Engineer: The target is a HEPN domain-containing protein, possibly just one domain of it: MTEDNRRRNLTLELKRSDESWLAAVNLRGLNLNADAVSRAYYAMVHMARAVLLTEGLEARTHSGVATLLNLHFVRAGRLPSSAPRALTQLQGEREAADDDASAIYSQEDVEDIFARALESCQTCRTLLAQDGWLD

The starting binder is a nanobody, numbered sequentially: EVQLAESGGGLVEPGGSLRLSCAASGRLFSKYNVGWGRQAPGKQRELVATIINGGPPEYVDSVKGRFTISRDNAKNTVYLQMNSLKPEDTAVYYCNALGLLRGFGYEDSWGQGTQVTVSS

Here is the predicted structure of the unmutated complex.
Amino acid sequence: MTEDNRRRNLTLELKRSDESWLAAVNLRGLNLNADAVSRAYYAMVHMARAVLLTEGLEARTHSGVATLLNLHFVRAGRLPSSAPRALTQLQGEREAADDDASAIYSQEDVEDIFARALESCQTCRTLLAQDGWLD
Amino acid sequence: EVQLAESGGGLVEPGGSLRLSCAASGRLFSKYNVGWGRQAPGKQRELVATIINGGPPEYVDSVKGRFTISRDNAKNTVYLQMNSLKPEDTAVYYCNALGLLRGFGYEDSWGQGTQVTVSS
């Protein structure tokens, strides 16, 4: 993958992450909590994919994203283990939301999920900025 | 960064209809998620409808099927068509725009509001 293509793909993943996060915020505001949780999860997935692209890494599955972050960033001391851990935790919560169309999330559940997703995304975005991948 | 001005509120009988308009100013309006919120007397402001950028309109359950949100990016305008109005819909209605700030964060902008009163 050329450096130009890598930057272009990284920019697209950041855009998708940002759009998913704004959608999550809107959906929470409408009390559409299952949809909000799903979009918060996808915001983290896209942000994590952007981080992987700084090293030319791609995962075929969502669980593969967390594995590659741990192997190539957490073990190298570039990200805290909390970042891929949040992704794995919310993957389970997103799967529950998608499997049960009537899934009920308390306000406390949604707030906790959003706090974890936001922290993970902010940590990843800080890394991208420090390494010169953001404008 | 975006400024919002609502119009179209008024007094209407139960079962009636109103159409709210929101004029937006500022660059990059087309990149914002847009919406409408309302604040009934003595209550907190609540979001009732939104158009998520790239997605379909979404609504709270209490207005779904009765309210329709739409946008016209060429005119920098957001609309809320309110049908089958009920006394419970009485509130100040606010236009909303949600967009990203530089760095990581979001801007949540609201207009001054327009009064809707549903009463016999």
């Amino acid at each position: 993958m050329t450096e130009d293509n890598r930057r272009r793909n990284l920019t697209l993943e950041l855009k998708r992450s940002d759009e998913s996060w704004l959608a999550a915020v809107n959906l929470r505001g409408l009390n559409l909590n299952a949809d909000a949780v799903s979009r918060a999860y996808y915001a983290m997935v896209h942000m994590a994919r952007a981080v992987l692209l700084t090293e030319g890494l791609e995962a075929r599955t969502h669980s593969g994203v967390a594995t590659l972050l741990n192997l190539h960033f957490v073990r190298a001391g570039r990200l805290p283990s909390s970042a891929p851990r949040a992704l794995t935790q919310l993957q389970g919560e997103r799967e529950a939301a998608d499997d049960d169309a009537s899934a009920i999330y308390s306000q406390e559940d949604v707030e906790d999920i959003f706090a974890r997703a936001l922290e993970s995304c902010q940590t990843c975005r800080t890394l991208l900025a420090q390494d010169g991948w953001l404008d | 960064e975006v400024q919002l001005a609502e119009s179209g509120g008024g007094l209407v009988e139960p079962g009636g209809s109103l159409r709210l308009s929101c004029a937006a100013s500022g660059r990059l309006f087309s990149k914002y998620n847009v919406g409408w919120g309302r604040q009934a007397p003595g209550k907190q402001r609540e979001l009732v409808a939104t158009i998520i950028n790239g997605g379909p309109p979404e609504y709270v359950d209490s207005v779904k099927g009765r309210f329709t949100i739409s946008r016209d990016n060429a005119k920098n305008t957001v609309y809320l068509q309110m049908n089958s109005l009920k006394p419970e819909d009485t509130a100040v209605y606010y236009c909303n725009a949600l967009g990203l700030l530089r760095g990581f964060g979001y801007e949540d902008s609201w207009g001054q509001g327009t009064q809707v009163t549903v009463s016999s």

Analyst: Every structure and outcome here comes from prediction, with no binding ever measured.

Engineer: Taking the starting nanobody as the reference, how does T50V/L98F do?

Analyst: It ranks far lower, with no reliable placement on the target. In the reference, CDR2's Thr50 hydrogen-bonds to target Asn26, and CDR3's Leu98 rests against target Leu22 and Val25. Valine lacks the hydroxyl and phenylalanine adds bulk, so either could be responsible.

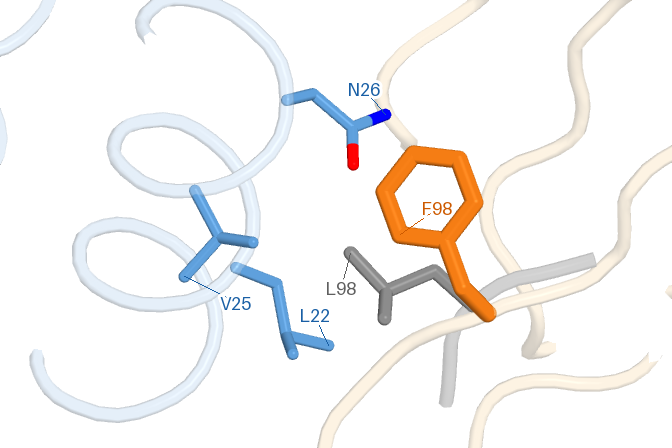
L98F overlaid on the reference pose near target Leu22, Val25 and Asn26, with the old side chain gray, the new one orange and target residues blue. These views use one predicted model apiece and draw its polar contacts as dashes; the description keeps to bonds found in a majority of the models.

Engineer: What about I52F/L98F?

Analyst: This variant ranks lower, and its position is also uncertain. Ile52 in CDR2 normally fits against target Ala23, Asn26 and Leu27. A ring may crowd that stretch of helix, though L98F could equally be the cause.

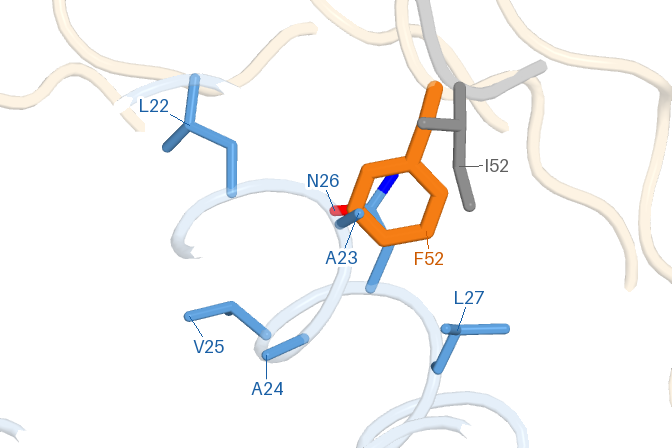
I52F overlaid on the reference pose beside target Ala23, Asn26 and Leu27.

Engineer: And Y106S, in CDR3?

Analyst: It is far inferior by the score, and no dependable complex emerges. The binder's Tyr106 covers target Val25, and serine is probably too small and polar to shield that hydrophobic spot.

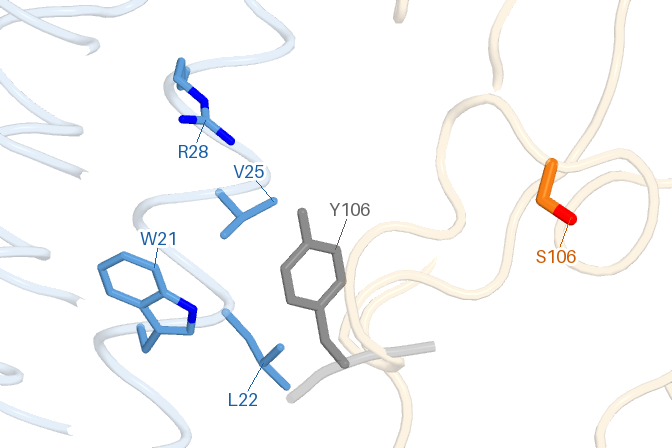
Y106S overlaid on the reference pose near target Trp21, Leu22 and Val25.

Engineer: How does G99L/F104P fare in the same loop?

Analyst: It ranks far worse, without a settled binding mode. The binder's Gly99 only grazes target Leu22, but its Phe104 lies across target Leu118, Cys121, Gln122 and Arg125. Proline would give up much of that surface and constrain the backbone, making it a plausible but unproven culprit.

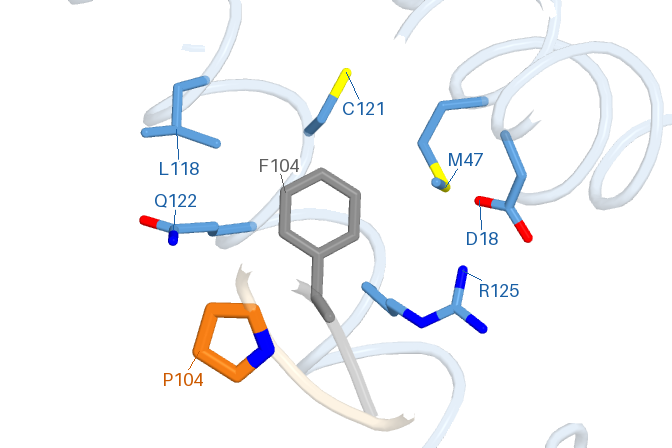
F104P overlaid on the reference pose near target Leu118, Cys121, Gln122 and Arg125.

Engineer: What does E58R do in CDR2?

Analyst: It ranks higher and becomes the reference. Glu58 touches target Leu27. Arginine keeps that contact, reaches target Leu32 and forms a salt bridge with target Asp35. Its long stem and positive tip seem well matched to leucines bordering an acidic residue.

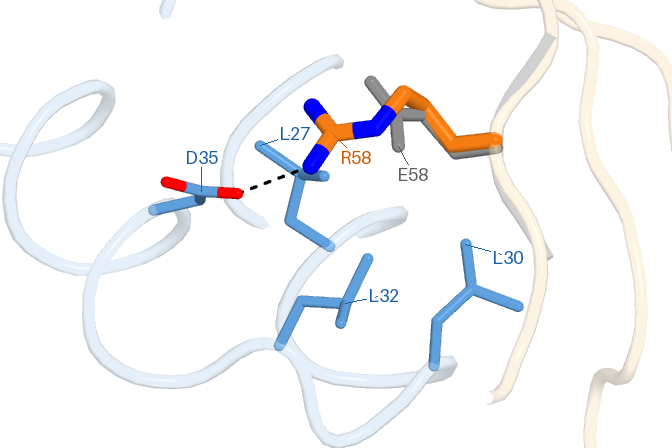
E58R with target Leu27, Leu30, Leu32 and Asp35.

Engineer: With Arg58 in place, what comes of I52R/G99P?

Analyst: The variant ranks far lower and cannot be placed with confidence. Arginine brings a charge to the largely nonpolar site around target Ala23 and Leu27, while proline restricts CDR3 near target Leu22. Their effects can't be separated.

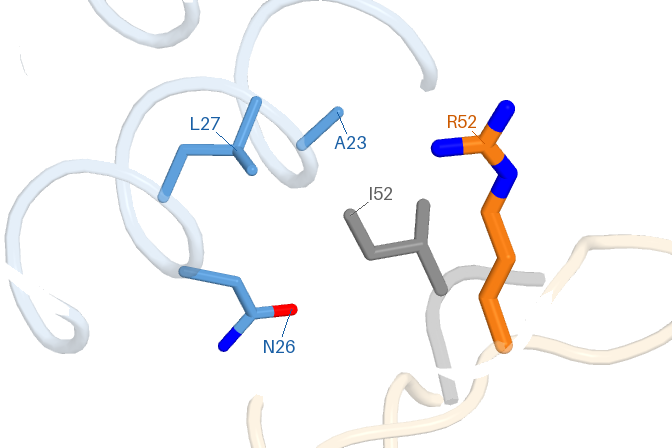
I52R overlaid on the reference pose beside target Ala23, Asn26 and Leu27.

Engineer: And R58D?

Analyst: By the score it is far inferior, with no trustworthy pose. Aspartate is likely too short to reach target Leu32, and it would face target Asp35 with a like charge in place of the salt bridge.

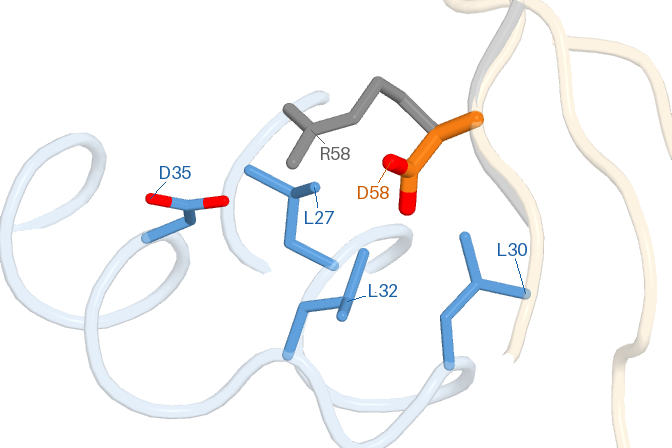
R58D overlaid on the reference pose near target Leu27, Leu32 and Asp35.

Engineer: Where does L100A/R102P, in CDR3, stand?

Analyst: It ranks better, so both swaps enter the reference. Ala100 keeps leucine's contact with target Asp18 but lets go of target Leu22. Arg102 has no stable partner, whereas Pro102 brushes target Asp18 and Arg125.

The neighbours shift too. The binder's Phe104 leaves target Gln122 and Arg125, meets target Ser17 and makes a backbone hydrogen bond to target Trp21, while Asn33 in CDR1 picks up target Leu22. A trimmer, stiffer loop may seat better, though neither swap can be credited alone.

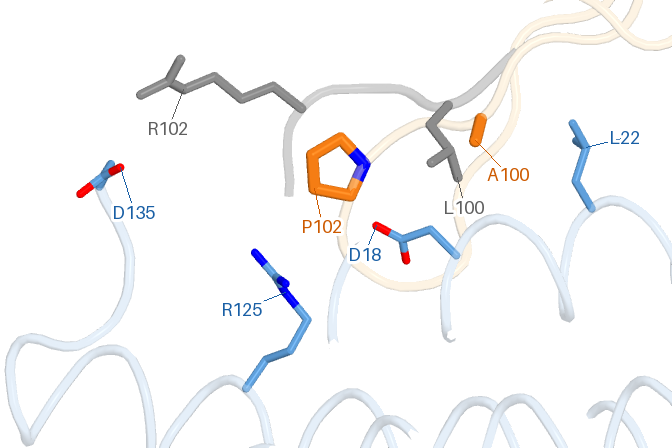
L100A/R102P with target Asp18, Leu22 and Arg125.

Engineer: How about T50L?

Analyst: That ranks worse. In the current reference, Thr50 leans on target Leu30, and leucine extends to target Asn26 as well. However, the binder's Asn33 loses its hydrogen bond to Asn26 and its contact with target Leu22, and the binder's Ile52 also parts from Asn26. The larger side chain appears to displace useful neighbours.

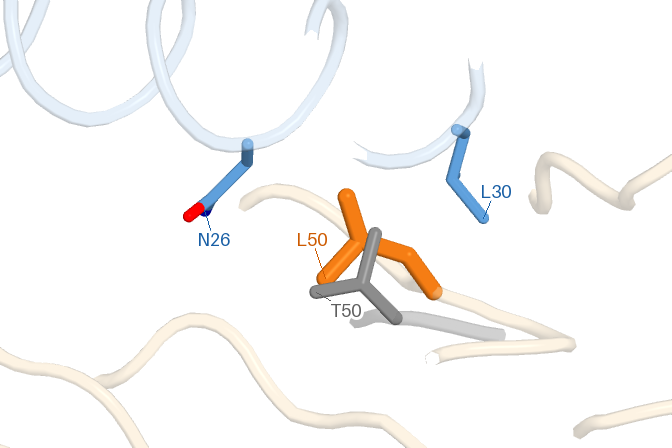
T50L with target Asn26 and Leu30.

Engineer: What happens with I52R/L101Y?

Analyst: It ranks far lower, and the docking is unresolved. The binder's Leu101 only skims target Asp18, whereas its Ile52 sits squarely on the target helix. The same drop with different partner swaps casts suspicion on Arg52, without isolating it.

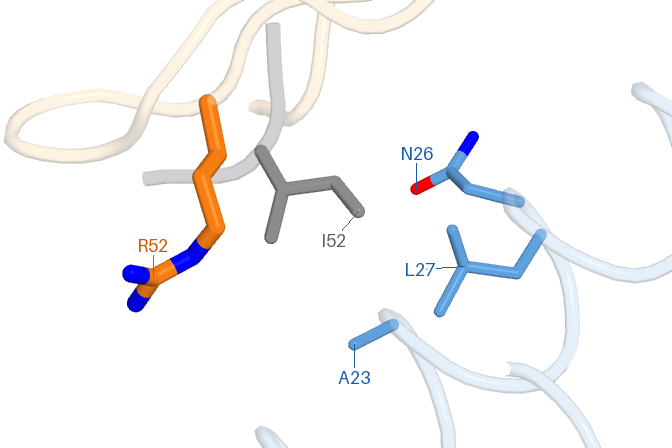
I52R overlaid on the reference pose with target Ala23, Asn26 and Leu27.

Engineer: And R58Y/Y106Q?

Analyst: This pair is far inferior by the score. Tyr58 retains target Leu27 and Leu32 but trades the salt bridge to Asp35 for a hydrogen bond to target Arg39. Gln106 makes only glancing contact with target Leu22 and Val25, which tyrosine covers. The binder's Leu98 also loses Val25, and its Phe104 loses the backbone bond to target Trp21. Both the missing charge pair and the thinner hydrophobic cover may contribute.

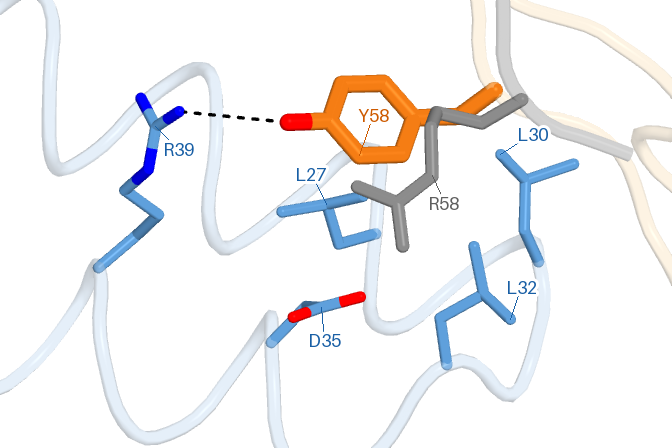
R58Y with target Leu27, Leu32, Asp35 and Arg39.

Engineer: What is the result for N33D/I52Y?

Analyst: It ranks far worse. Asp33 still hydrogen-bonds to target Asn26 but drops target Leu22. Tyr52 keeps target Ala23 and Leu27 while losing Asn26, and the binder's Tyr106 comes off Leu22. New contacts from CDR3 to target Gln122 and Met47 apparently don't make up for the looser hold on this helix.

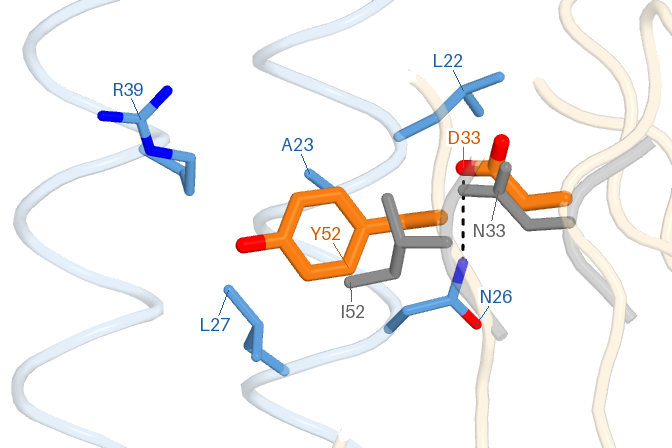
N33D/I52Y with target Leu22, Ala23, Asn26 and Leu27.

Engineer: How does T50H/G103K compare?

Analyst: It ranks far lower, with no convincing arrangement on the target. Histidine may be too bulky for Thr50's place beside target Leu30. Lysine adds size and charge where the binder's Gly103 passes lightly by target Asp18, Cys121 and Arg125, so it is suspect too.

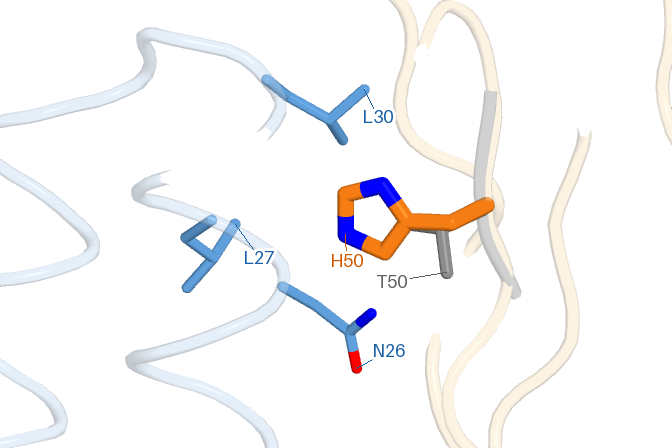
T50H overlaid on the reference pose near target Asn26, Leu27 and Leu30.

Engineer: What about I52W on its own?

Analyst: It is inferior by the score. Tryptophan holds target Ala23 and Leu27 but, like tyrosine, loses Asn26. The binder's Arg58 leaves target Leu32 and approaches the like charge of target Arg39, and its Tyr106 loses target Leu22. This suggests a large ring here disturbs the wider fit.

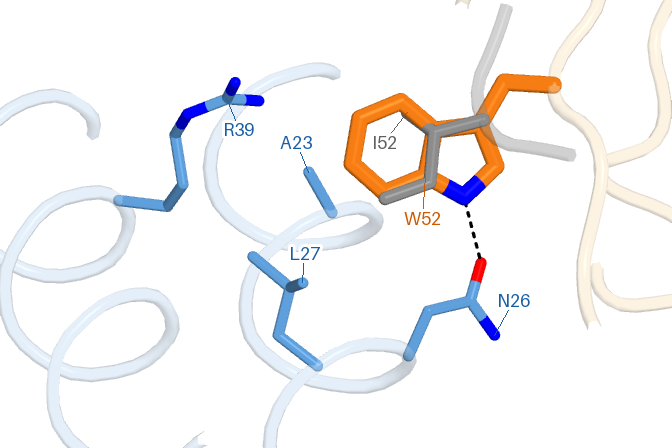
I52W with target Ala23, Asn26, Leu27 and Arg39.

Engineer: And I52L/Y106N?

Analyst: That variant ranks far worse and yields no reliable pose. Leucine changes the branching against target Ala23, Asn26 and Leu27, while asparagine removes the ring over target Leu22 and Val25. The earlier serine result suggests losing Tyr106 could be enough, leaving Leu52's effect unknown.

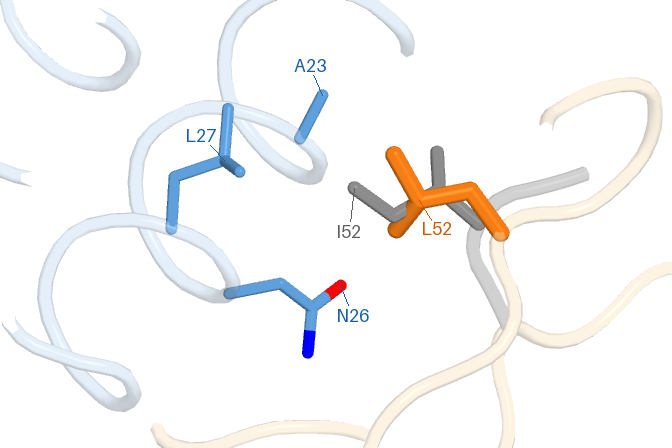
I52L overlaid on the reference pose beside target Ala23, Asn26 and Leu27.

Engineer: What does G99W/F104Y give?

Analyst: It ranks about level, so the reference stays. Trp99, like glycine, only grazes target Leu22. Tyr104 keeps target Trp21, Leu118 and Cys121, hydrogen-bonds to Ser17, exchanges Ala43 for Met47 and moves its backbone bond from Trp21 to Asp18. The binder's Asn33 loses Leu22 and its Leu98 loses target Val25, so gains and losses may cancel.

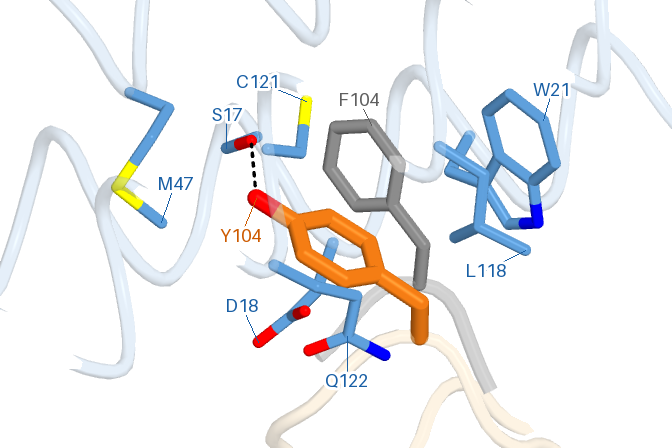
F104Y with target Ser17, Asp18, Trp21, Met47, Leu118 and Cys121.

Engineer: How does L98M/F104L do?

Analyst: It is superior by the score and becomes the reference. Met98 keeps target Leu22 but releases Val25. Leu104 gives up target Ser17 and Ala43, still nestles against Trp21, Leu118 and Cys121, and adds a backbone hydrogen bond to Asp18 alongside the one to Trp21. A smaller hydrophobic side chain may let the backbone settle closer, though Met98 could share the credit.

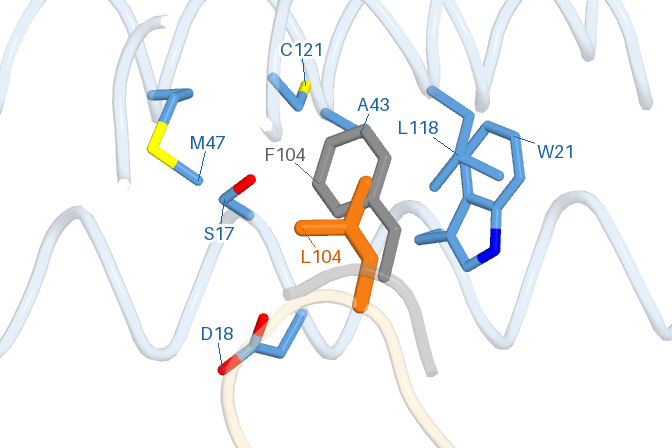
F104L with target Asp18, Trp21, Leu118 and Cys121.

Engineer: And N53G/G99M?

Analyst: It ranks higher, and both swaps are kept. Neither asparagine nor glycine at CDR2 position 53 touches the target consistently, and Met99, like Gly99, just brushes target Leu22. The binder's Asn33 loses Leu22, and its Leu104 loses the backbone bond to target Trp21. The contacts don't account for this gain.

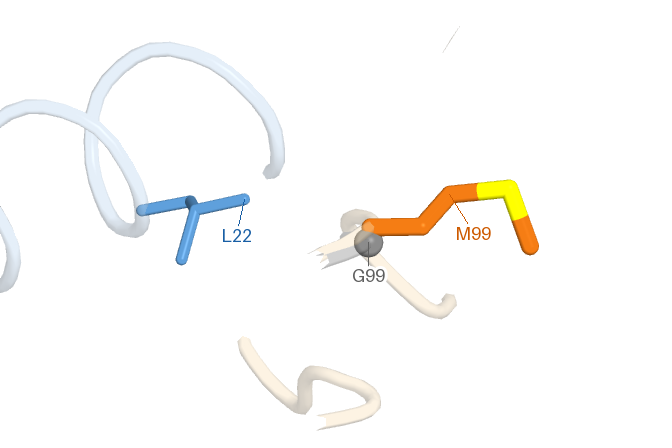
G99M with target Leu22.

Engineer: Which design is best overall?

Analyst: That last variant, carrying N53G/E58R/L98M/G99M/L100A/R102P/F104L. It ranks far higher than the start, and its interface is predicted with confidence.

Its sequence is: EVQLAESGGGLVEPGGSLRLSCAASGRLFSKYNVGWGRQAPGKQRELVATIIGGGPPRYVDSVKGRFTISRDNAKNTVYLQMNSLKPEDTAVYYCNAMMALPGLGYEDSWGQGTQVTVSS

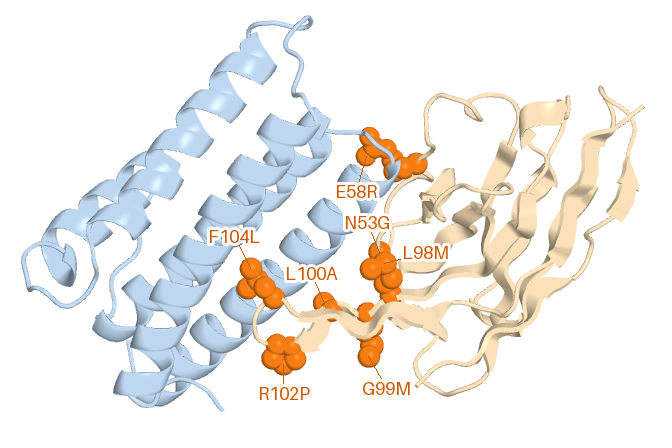
The final complex, with the target pale blue, the binder pale orange and side chains that differ from the start as orange spheres.

Engineer: So what does this target want from a binder?

Analyst: The predictions favor hydrophobic cover along the target's helical face from Asp18 to Leu30, with a few well-placed polar partners. In the binder, Tyr106 covers target Leu22 and Val25, helped at Leu22 by Met98. Ile52 fits target Ala23, Asn26 and Leu27, while compact Thr50 and framework Leu47 and Val60 gather around target Leu30. The binder's Asn33 hydrogen-bonds to target Asn26.

At one edge, they favor a long, positive side chain at binder position 58, pairing with target Asp35. At the other, they favor a hydrophobic residue such as leucine at binder position 104 against target Trp21, Leu118 and Cys121, with the CDR3 backbone bonding to target Asp18. Binder Ala100 and Pro102 are favored as a pair, and position 99 can accept large side chains.

The clearest things to avoid in the binder are an acid at 58, a small polar residue at 106 and extra bulk at 50 or 52. Arginine at 52, phenylalanine at 98 and proline at 99 or 104 also look unfavorable, though each appears only alongside another swap.